# Antibody Fv mutations against a carrier domain-containing protein

The target is a carrier domain-containing protein from Streptosporangiales.

Target sequence (residues unprefixed): MTAVPDPGPHADLRRWLIERVAVYLRRPPAEIDPTVKLRAYGLDSIHALSLCVDVEEAVGLLVEPTLAWDHPTIDDIAAHLADLLSGDRTGQGPADTD

Starting Fv (heavy chain H: and light chain L:, each numbered sequentially): VH: QVQLQESGPGLVKPSETLSLTCTVSGFFASFMQVHWVRQAPGKGLEWLGVIYPDRSTNYNTPFTSRLTISVDTSKNQFSLKLSSVTAADTAVYYCARRKRYAFWHWGQGTLVTVSS VL: EIVLTQSPDFQSVTPKEKVTITCRASQSVSNYLHWYQQKPDQSPKLLIKHASELFSGIPSRFSGSGSGTDFTLTINSLEAEDAATYYCQQSRSEPNTFGQGTKLEIK

Predicted complex (target, then binder):
Amino acid sequence: MTAVPDPGPHADLRRWLIERVAVYLRRPPAEIDPTVKLRAYGLDSIHALSLCVDVEEAVGLLVEPTLAWDHPTIDDIAAHLADLLSGDRTGQGPADTD
Amino acid sequence: QVQLQESGPGLVKPSETLSLTCTVSGFFASFMQVHWVRQAPGKGLEWLGVIYPDRSTNYNTPFTSRLTISVDTSKNQFSLKLSSVTAADTAVYYCARRKRYAFWHWGQGTLVTVSS
Amino acid sequence: EIVLTQSPDFQSVTPKEKVTITCRASQSVSNYLHWYQQKPDQSPKLLIKHASELFSGIPSRFSGSGSGTDFTLTINSLEAEDAATYYCQQSRSEPNTFGQGTKLEIK
């Protein structure tokens, strides 16, 4: 069991999002394709808002209530959240707005 | 509720490696930015280094050759290794979660004494 | 490296007095200056973030001000439980340095 590359926060976020969406849709995680639009799975607005709450609780990020529409796939959401996580960085970080 | 707890040996011999863990509960280590800070007895706080969610690290200049900070997401734990220790490395060691540029959560600290 | 210099190093104070602790940075840290309280045998506790924002659960007698290089922590009516060492800390650049500390004791 040698050094498996650490996939970083994007891969961890994808895995976490798959598990959350599977709960909302009452489907096994194996049936959830992270490249498919969430609307194609029938994700409704109540679930999309629940996802925003779950993101704040589990990831520590505040997000717009339009998260699942602005970023329509799990991969899109994971990429967006990974970018937000990198914003709290000392030095030449971009989102230094206070 | 986010909680951090440091653990490791209380006594380390000179020239050996000091090895500590920081166990996280109430949050995912994968998404945390964790800093290590130490405090020699009766002295102030000294920043040692950071590990970011992308696993990149930065170490305070005096420690760049001796310090390694890492994370094991399967155990929800951070680790600190400091090699070639001397009596000057005797301190209470803290892990702290930085959020929005401030240290919101601190572990209780663990005293490490370097002595023969 | 940004050096933070606190003043005073030590102060013995009477309950209900106003206490002022200063922190001067060797170069601008904008508002990335934070204050922590540390009681004996305890870990530091966040009091004020971003120079002036009171952290959740901290009594309103604590306040902070300043920007750039000159910062102040104020305790408007000192309580006995405020006996502690106070540290400023900057997060503008790494290393995220701390001031040397200011110890407050109750007379």

All structures and binding outcomes here are computed predictions rather than measurements.

## Step 1. H: serine 30 to tyrosine

Problem: What does an aromatic ring do at this CDR-H1 position?

Solution: The modelled interface deteriorates, and the start remains the parent sequence. H:Ser30 sits against Asp12 and hydrogen-bonds to it, whereas the tyrosine variant cannot be placed reliably. The ring may be too large.

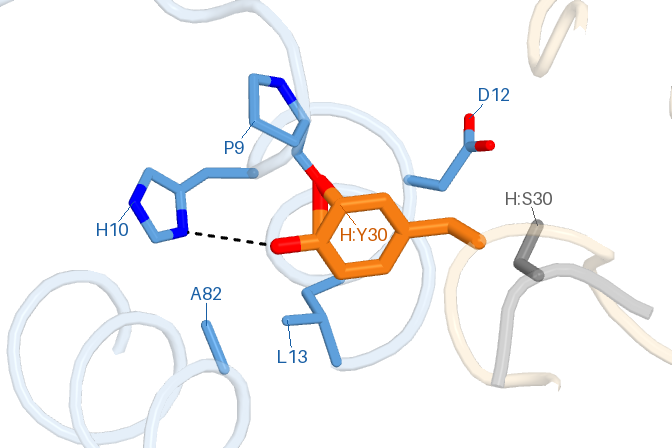
H: serine 30 to tyrosine near Pro9, Asp12 and Leu13, with the old side chain gray, the new one orange and target residues blue. The close-ups each come from a single predicted structure, whose polar contacts are dashed; the text follows the consensus of the predictions, so the two can differ.

## Step 2. L: arginine 92 to tyrosine

Problem: How does CDR-L3 respond to exchanging a charge for a ring?

Solution: The variant ranks higher and becomes the parent sequence. Arginine only grazes Thr90, Gly91 and Asp96. Tyrosine rests against Gly91 and Gln92 and forms backbone-to-backbone hydrogen bonds with them, suggesting that its packing helps align the two main chains.

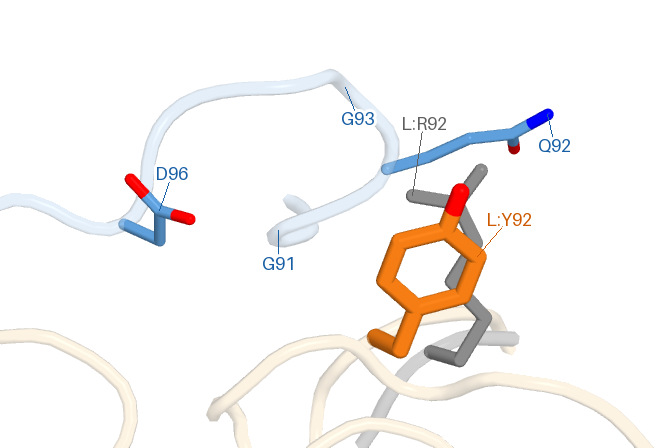
L: arginine 92 to tyrosine, with Gly91, Gln92 and Asp96.

## Step 3. H: phenylalanine 31 to tryptophan

Problem: What follows from enlarging this aromatic side chain?

Solution: The calculation strongly disfavors it, and the mutation is dropped. H:Phe31 nestles among Asp12, Leu13, Val59 and Leu85. Tryptophan yields no dependable structure, possibly because it overfills this largely hydrophobic patch.

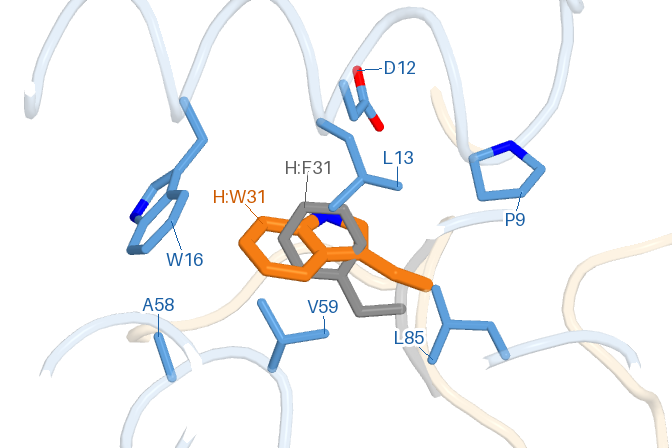
H: phenylalanine 31 to tryptophan, with Leu13, Val59 and Leu85.

## Step 4. H: glutamine 33 to threonine and H: tyrosine 101 to glutamine

Problem: How do these CDR-H1 and CDR-H3 mutations fare together?

Solution: The modelled interface improves greatly, and both are kept. H:Tyr101 lies along Arg89, Thr90 and Gly91; glutamine still touches Thr90 and hydrogen-bonds to the Arg89 and Gly91 backbone, a natural role for an amide. H:Thr33 gives up its predecessor's bond to the Asp88 backbone. Elsewhere, H:Phe28 gains contact with Asp12 and Arg15, and H:Phe31 with Trp16. Neither mutation can be credited alone.

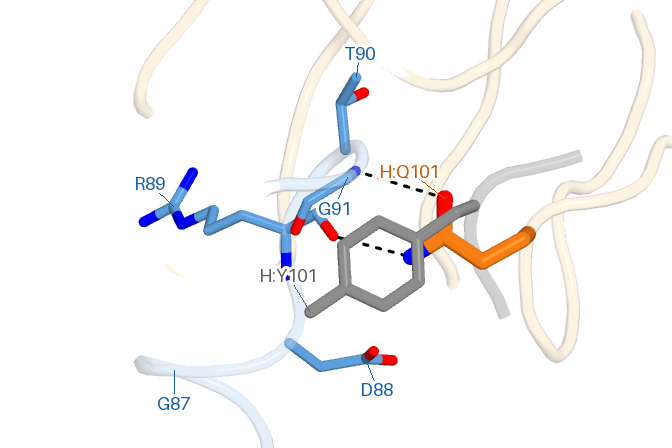
H: tyrosine 101 to glutamine, with Arg89, Thr90 and Gly91.

## Step 5. H: lysine 99 to proline

Problem: What happens when proline enters CDR-H3?

Solution: The variant ranks far lower, so lysine stays. H:Lys99 hydrogen-bonds to the Glu57 backbone and touches Gly60, while the proline complex is too uncertain to interpret. Proline cannot donate a hydrogen bond and may also distort the loop.

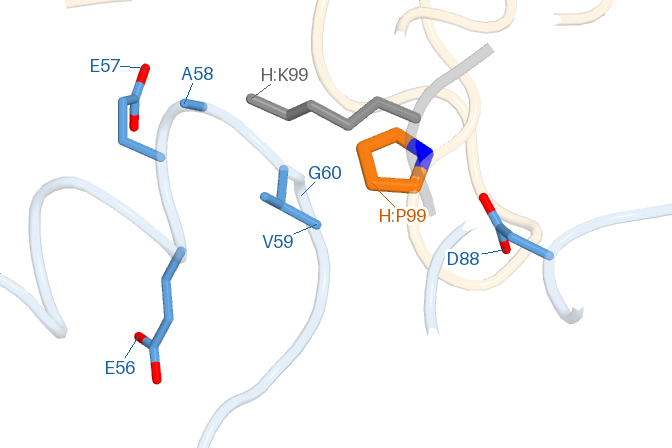
H: lysine 99 to proline, with Glu57 and Gly60.

## Step 6. H: arginine 98 to phenylalanine

Problem: How does a hydrophobic ring compare with this arginine?

Solution: It is far inferior by the score and is discarded. H:Arg98 forms a salt bridge with Asp88 and hydrogen-bonds to the Asp88 and Arg89 backbone. Phenylalanine only leans on Arg89 and Thr90, and neighboring H:Arg97 loses its bond to Ala58. Packing apparently cannot replace these polar interactions.

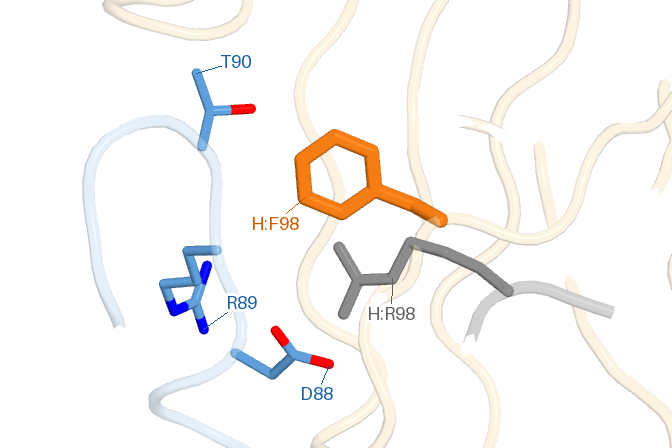
H: arginine 98 to phenylalanine, with Asp88, Arg89 and Thr90.

## Step 7. H: phenylalanine 31 to valine

Problem: What does a smaller, branched side chain do here?

Solution: The calculation favors valine, which joins the parent sequence. Phenylalanine contacts Asp12, Leu13, Trp16 and Val59; valine contacts Pro9, Leu13 and Leu85. H:Tyr52 gains a bond to the Thr90 backbone, although other contacts lapse, including the salt bridge from H:Arg100 to Glu56. Taken with the tryptophan result, this suggests the patch suits a compact hydrophobic group.

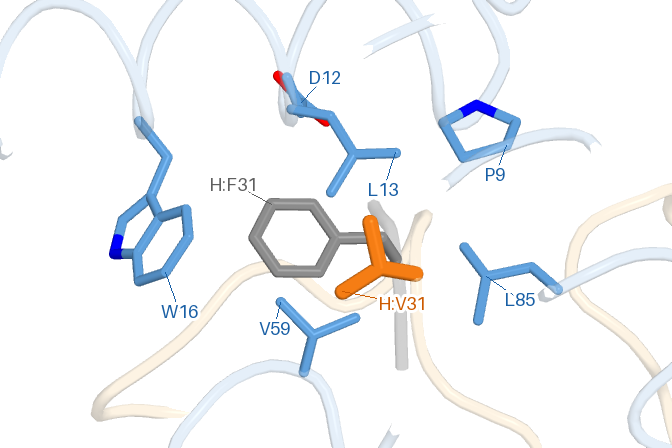
H: phenylalanine 31 to valine, with Pro9, Leu13 and Leu85.

## Step 8. H: tyrosine 52 to aspartate

Problem: What is the effect of another acid in CDR-H2?

Solution: The modelled interface deteriorates sharply, and tyrosine is retained. H:Tyr52 lies against Arg89 and hydrogen-bonds to Thr90. Aspartate trades the Thr90 bonds for a salt bridge with Arg89, but the bridges from H:Asp54 to Arg89 and H:Arg98 to Asp88 disappear. The added charge probably upsets the existing pairings.

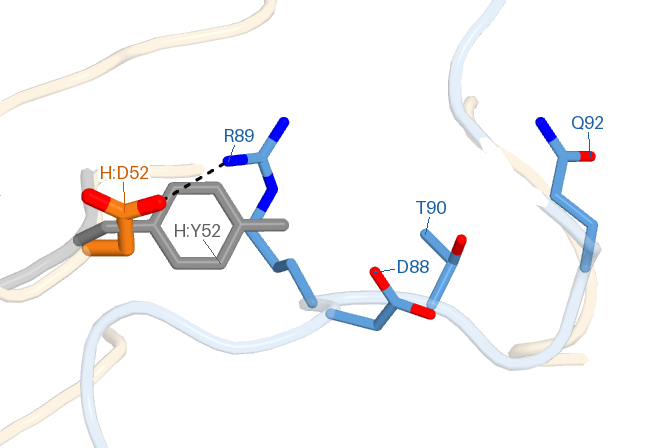
H: tyrosine 52 to aspartate, with Asp88, Arg89 and Thr90.

## Step 9. H: serine 30 to phenylalanine

Problem: How does a ring without a hydroxyl fare at this position?

Solution: It ranks far below the parent sequence and is set aside. Phenylalanine cannot reproduce serine's hydrogen bond to Asp12, and no trustworthy arrangement emerges. As with tyrosine, crowding is a plausible cause.

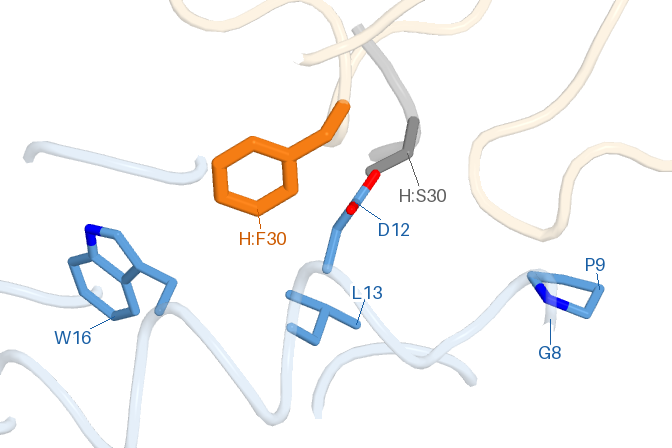
H: serine 30 to phenylalanine, with Pro9, Asp12 and Trp16.

## Step 10. L: asparagine 96 to leucine

Problem: What comes of making this CDR-L3 residue hydrophobic?

Solution: The ranking is about level, and asparagine stays. Either residue only brushes Thr90. H:Gln101 and L:Tyr92 gain contacts around Thr90 while H:Tyr52 loses its bonds there and H:Val31 leaves Leu85, changes that may cancel.

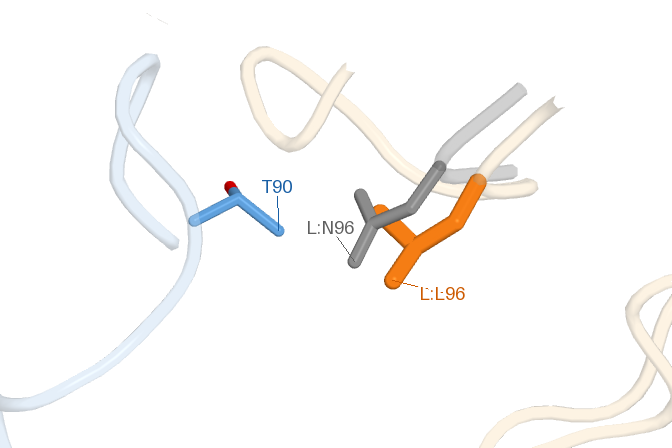
L: asparagine 96 to leucine, with Thr90.

## Step 11. H: arginine 55 to tryptophan and L: serine 93 to histidine

Problem: What does a new ring on each chain do?

Solution: The calculation has no clear preference, so neither is adopted. H:Arg55 forms a salt bridge with Asp6, whereas tryptophan rests on Pro7 and hydrogen-bonds to its backbone, perhaps an even exchange. L:Ser93 and L:His93 both scarcely reach Thr90.

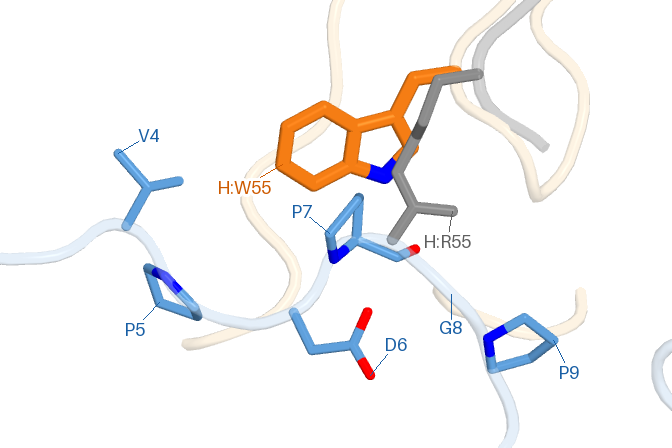
H: arginine 55 to tryptophan, with Asp6 and Pro7.

## Step 12. H: tyrosine 52 to asparagine

Problem: How does aspartate's neutral counterpart behave here?

Solution: The modelled interface holds about steady, and the parent sequence stands. Asparagine keeps tyrosine's contact with Arg89 but lacks its bonds to Thr90. Those bonds therefore seem dispensable, which points to charge as aspartate's difficulty.

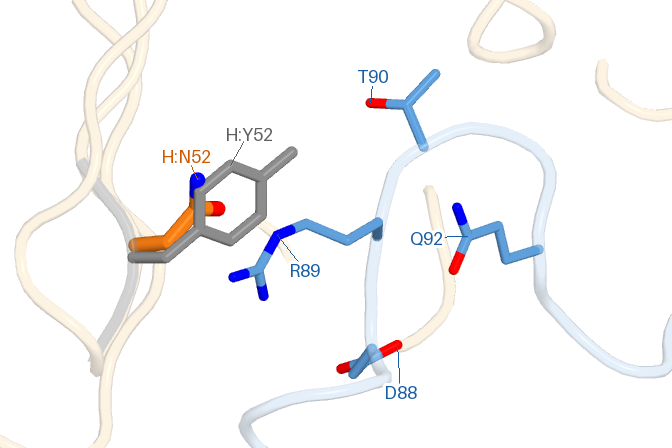
H: tyrosine 52 to asparagine, with Arg89 and Thr90.

## Step 13. H: serine 30 to arginine and H: arginine 98 to glutamate

Problem: What results from adding one charge and reversing another?

Solution: The pair is heavily disfavored by the calculation and is dropped. In the parent sequence, H:Ser30 bonds to Asp12 and H:Arg98 pairs with Asp88; the variant has no reliable placement. Bulk at H:Arg30 or repulsion between H:Glu98 and Asp88 could contribute, but their effects cannot be separated.

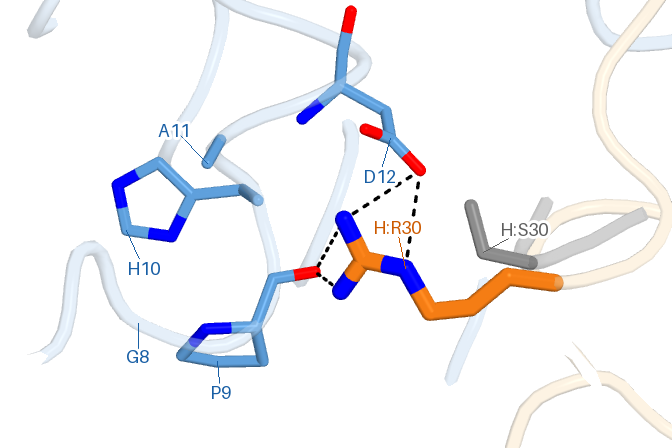
H: serine 30 to arginine, with Pro9 and Asp12.

## Step 14. L: glutamate 94 to asparagine

Problem: How does a shorter, neutral side chain compare?

Solution: It is roughly equivalent by the score, and glutamate remains. L:Glu94 hydrogen-bonds to Thr90, which asparagine hardly touches. H:Tyr52 also loses its Thr90 bonds, but new bonds from H:Arg98 to Arg89 and L:Tyr92 to Thr90 may compensate.

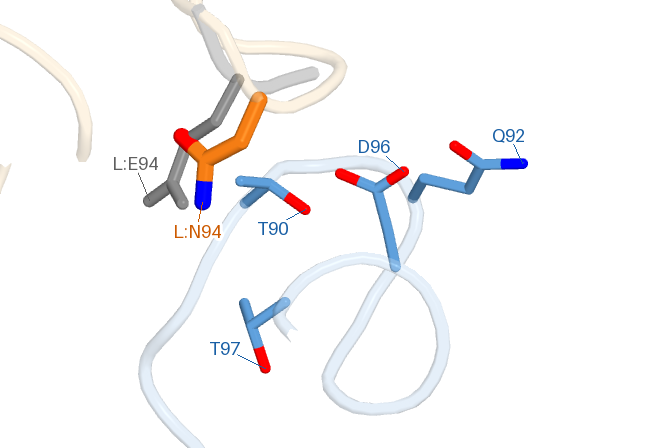
L: glutamate 94 to asparagine, with Thr90 and Gln92.

## Step 15. H: threonine 33 to glutamate

Problem: What does a longer, acidic residue do in CDR-H1?

Solution: The variant ranks lower, so threonine is kept. H:Thr33 just skims Asp88, and glutamate finds no lasting partner. H:Arg98 loses its bond to the Asp88 backbone, and H:Tyr52 its bonds to Thr90. An acid near Asp88 may push this target loop out of position.

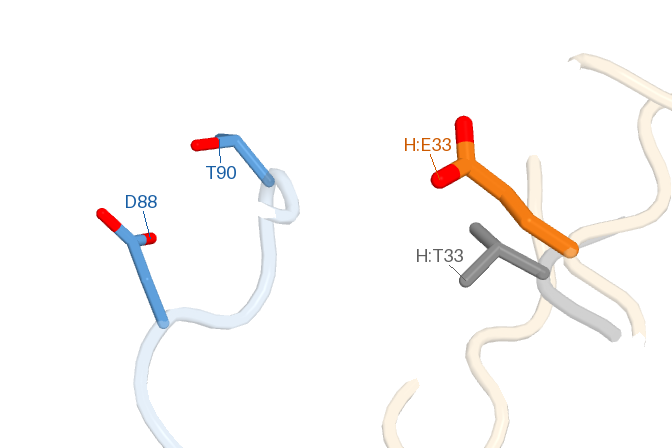
H: threonine 33 to glutamate, with Asp88 and Thr90.

## Step 16. L: serine 93 to asparagine

Problem: What happens when an amide replaces this hydroxyl?

Solution: The ranking hardly moves, and serine stays. Both residues make only glancing contact with Thr90, so the position seems to contribute little.

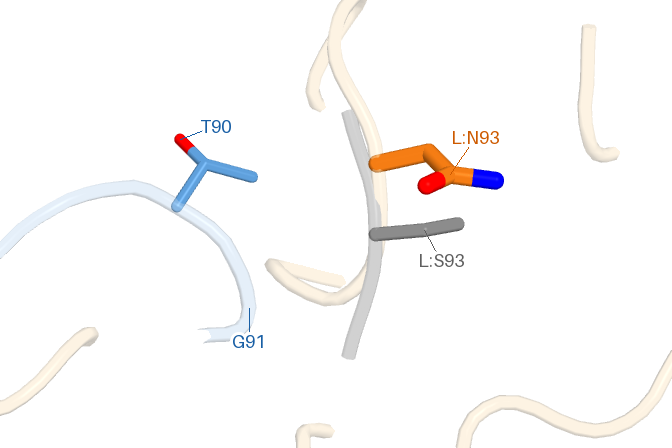
L: serine 93 to asparagine, with Thr90 and Gly91.

## Step 17. H: asparagine 58 to tyrosine

Problem: How does CDR-H2 take an additional tyrosine?

Solution: The calculation rates the two about equally, leaving the parent sequence unchanged. Neither side chain engages the target consistently, which likely explains the tie.

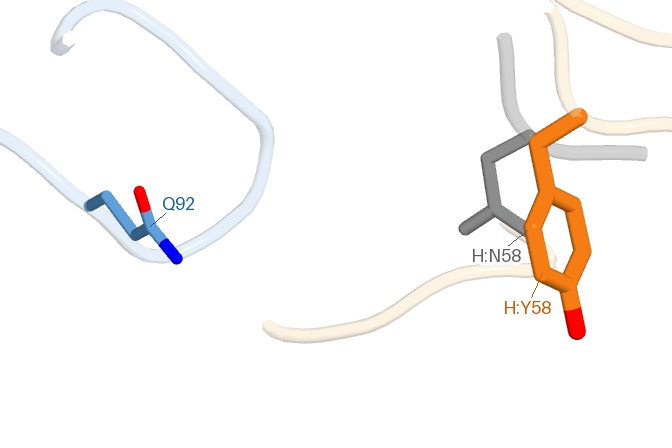
H: asparagine 58 to tyrosine, with Gln92.

## Step 18. H: arginine 97 to leucine

Problem: What does a nonpolar residue do at the base of CDR-H3?

Solution: Leucine is inferior by the score and is not kept. H:Arg97 hydrogen-bonds to the backbone of Ala58 and Val59, where a target helix ends. Leucine makes no stable contact, presumably because its side chain is shorter and has no donor.

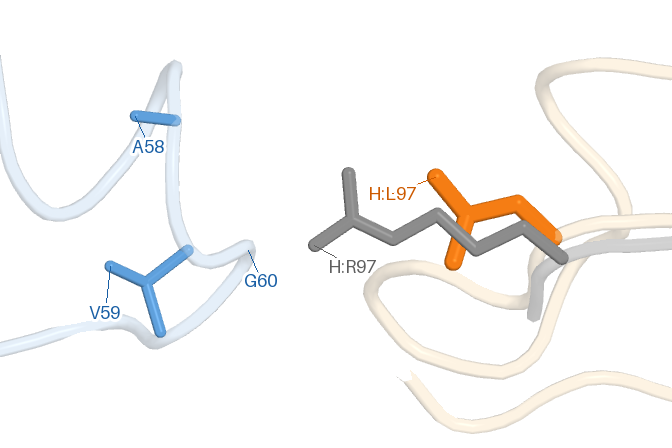
H: arginine 97 to leucine, with Ala58, Val59 and Gly60.

## The resulting design

The highest-ranked design is the parent sequence from step 7. It carries L: arginine 92 to tyrosine, H: glutamine 33 to threonine, H: tyrosine 101 to glutamine and H: phenylalanine 31 to valine. It ranks far above the start, and its interface is predicted with confidence.

Final sequence: VH: QVQLQESGPGLVKPSETLSLTCTVSGFFASVMTVHWVRQAPGKGLEWLGVIYPDRSTNYNTPFTSRLTISVDTSKNQFSLKLSSVTAADTAVYYCARRKRQAFWHWGQGTLVTVSS VL: EIVLTQSPDFQSVTPKEKVTITCRASQSVSNYLHWYQQKPDQSPKLLIKHASELFSGIPSRFSGSGSGTDFTLTINSLEAEDAATYYCQQSYSEPNTFGQGTKLEIK

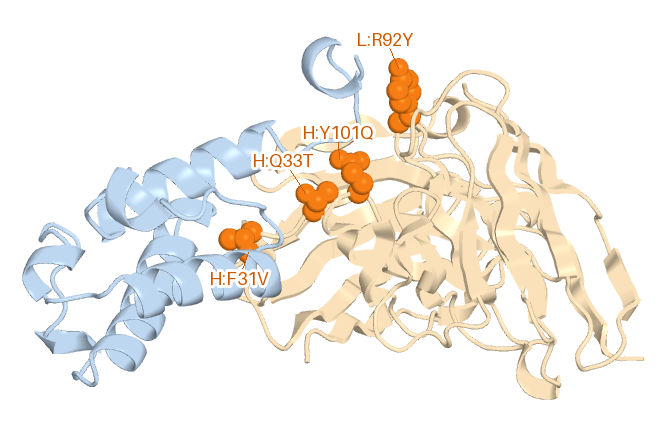
The final complex, with the target pale blue, the binder pale orange and side chains that differ from the start as orange spheres.

## What this target wants from a binder

Against the target's helices, the predictions favor hydrophobic side chains of suitable size. H:Phe27 and H:Phe28 cover Trp16 and its surroundings, compact H:Val31 meets Pro9, Leu13 and Leu85, and beside them small, polar H:Ser30 bonds to Asp12. Long hydrogen-bond donors, H:Arg97 and H:Lys99, reach the backbone from Glu57 to Val59.

Along the loop around Asp88 and Arg89, the calculation favors matched polar partners: H:Arg98 for Asp88, H:Asp54 for Arg89, and H:Gln101, tested only together with H:Thr33, for the backbone. L:Tyr92 is preferred to arginine, although its contacts do not persist in the final model. The other light-chain positions tried appear tolerant, as do H:Arg55 and H:Asn58.

The predictions argue against bulky replacements for H:Ser30 or H:Val31, acids in place of H:Thr33 or H:Tyr52, and nonpolar replacements for H:Arg97, H:Arg98 or H:Lys99.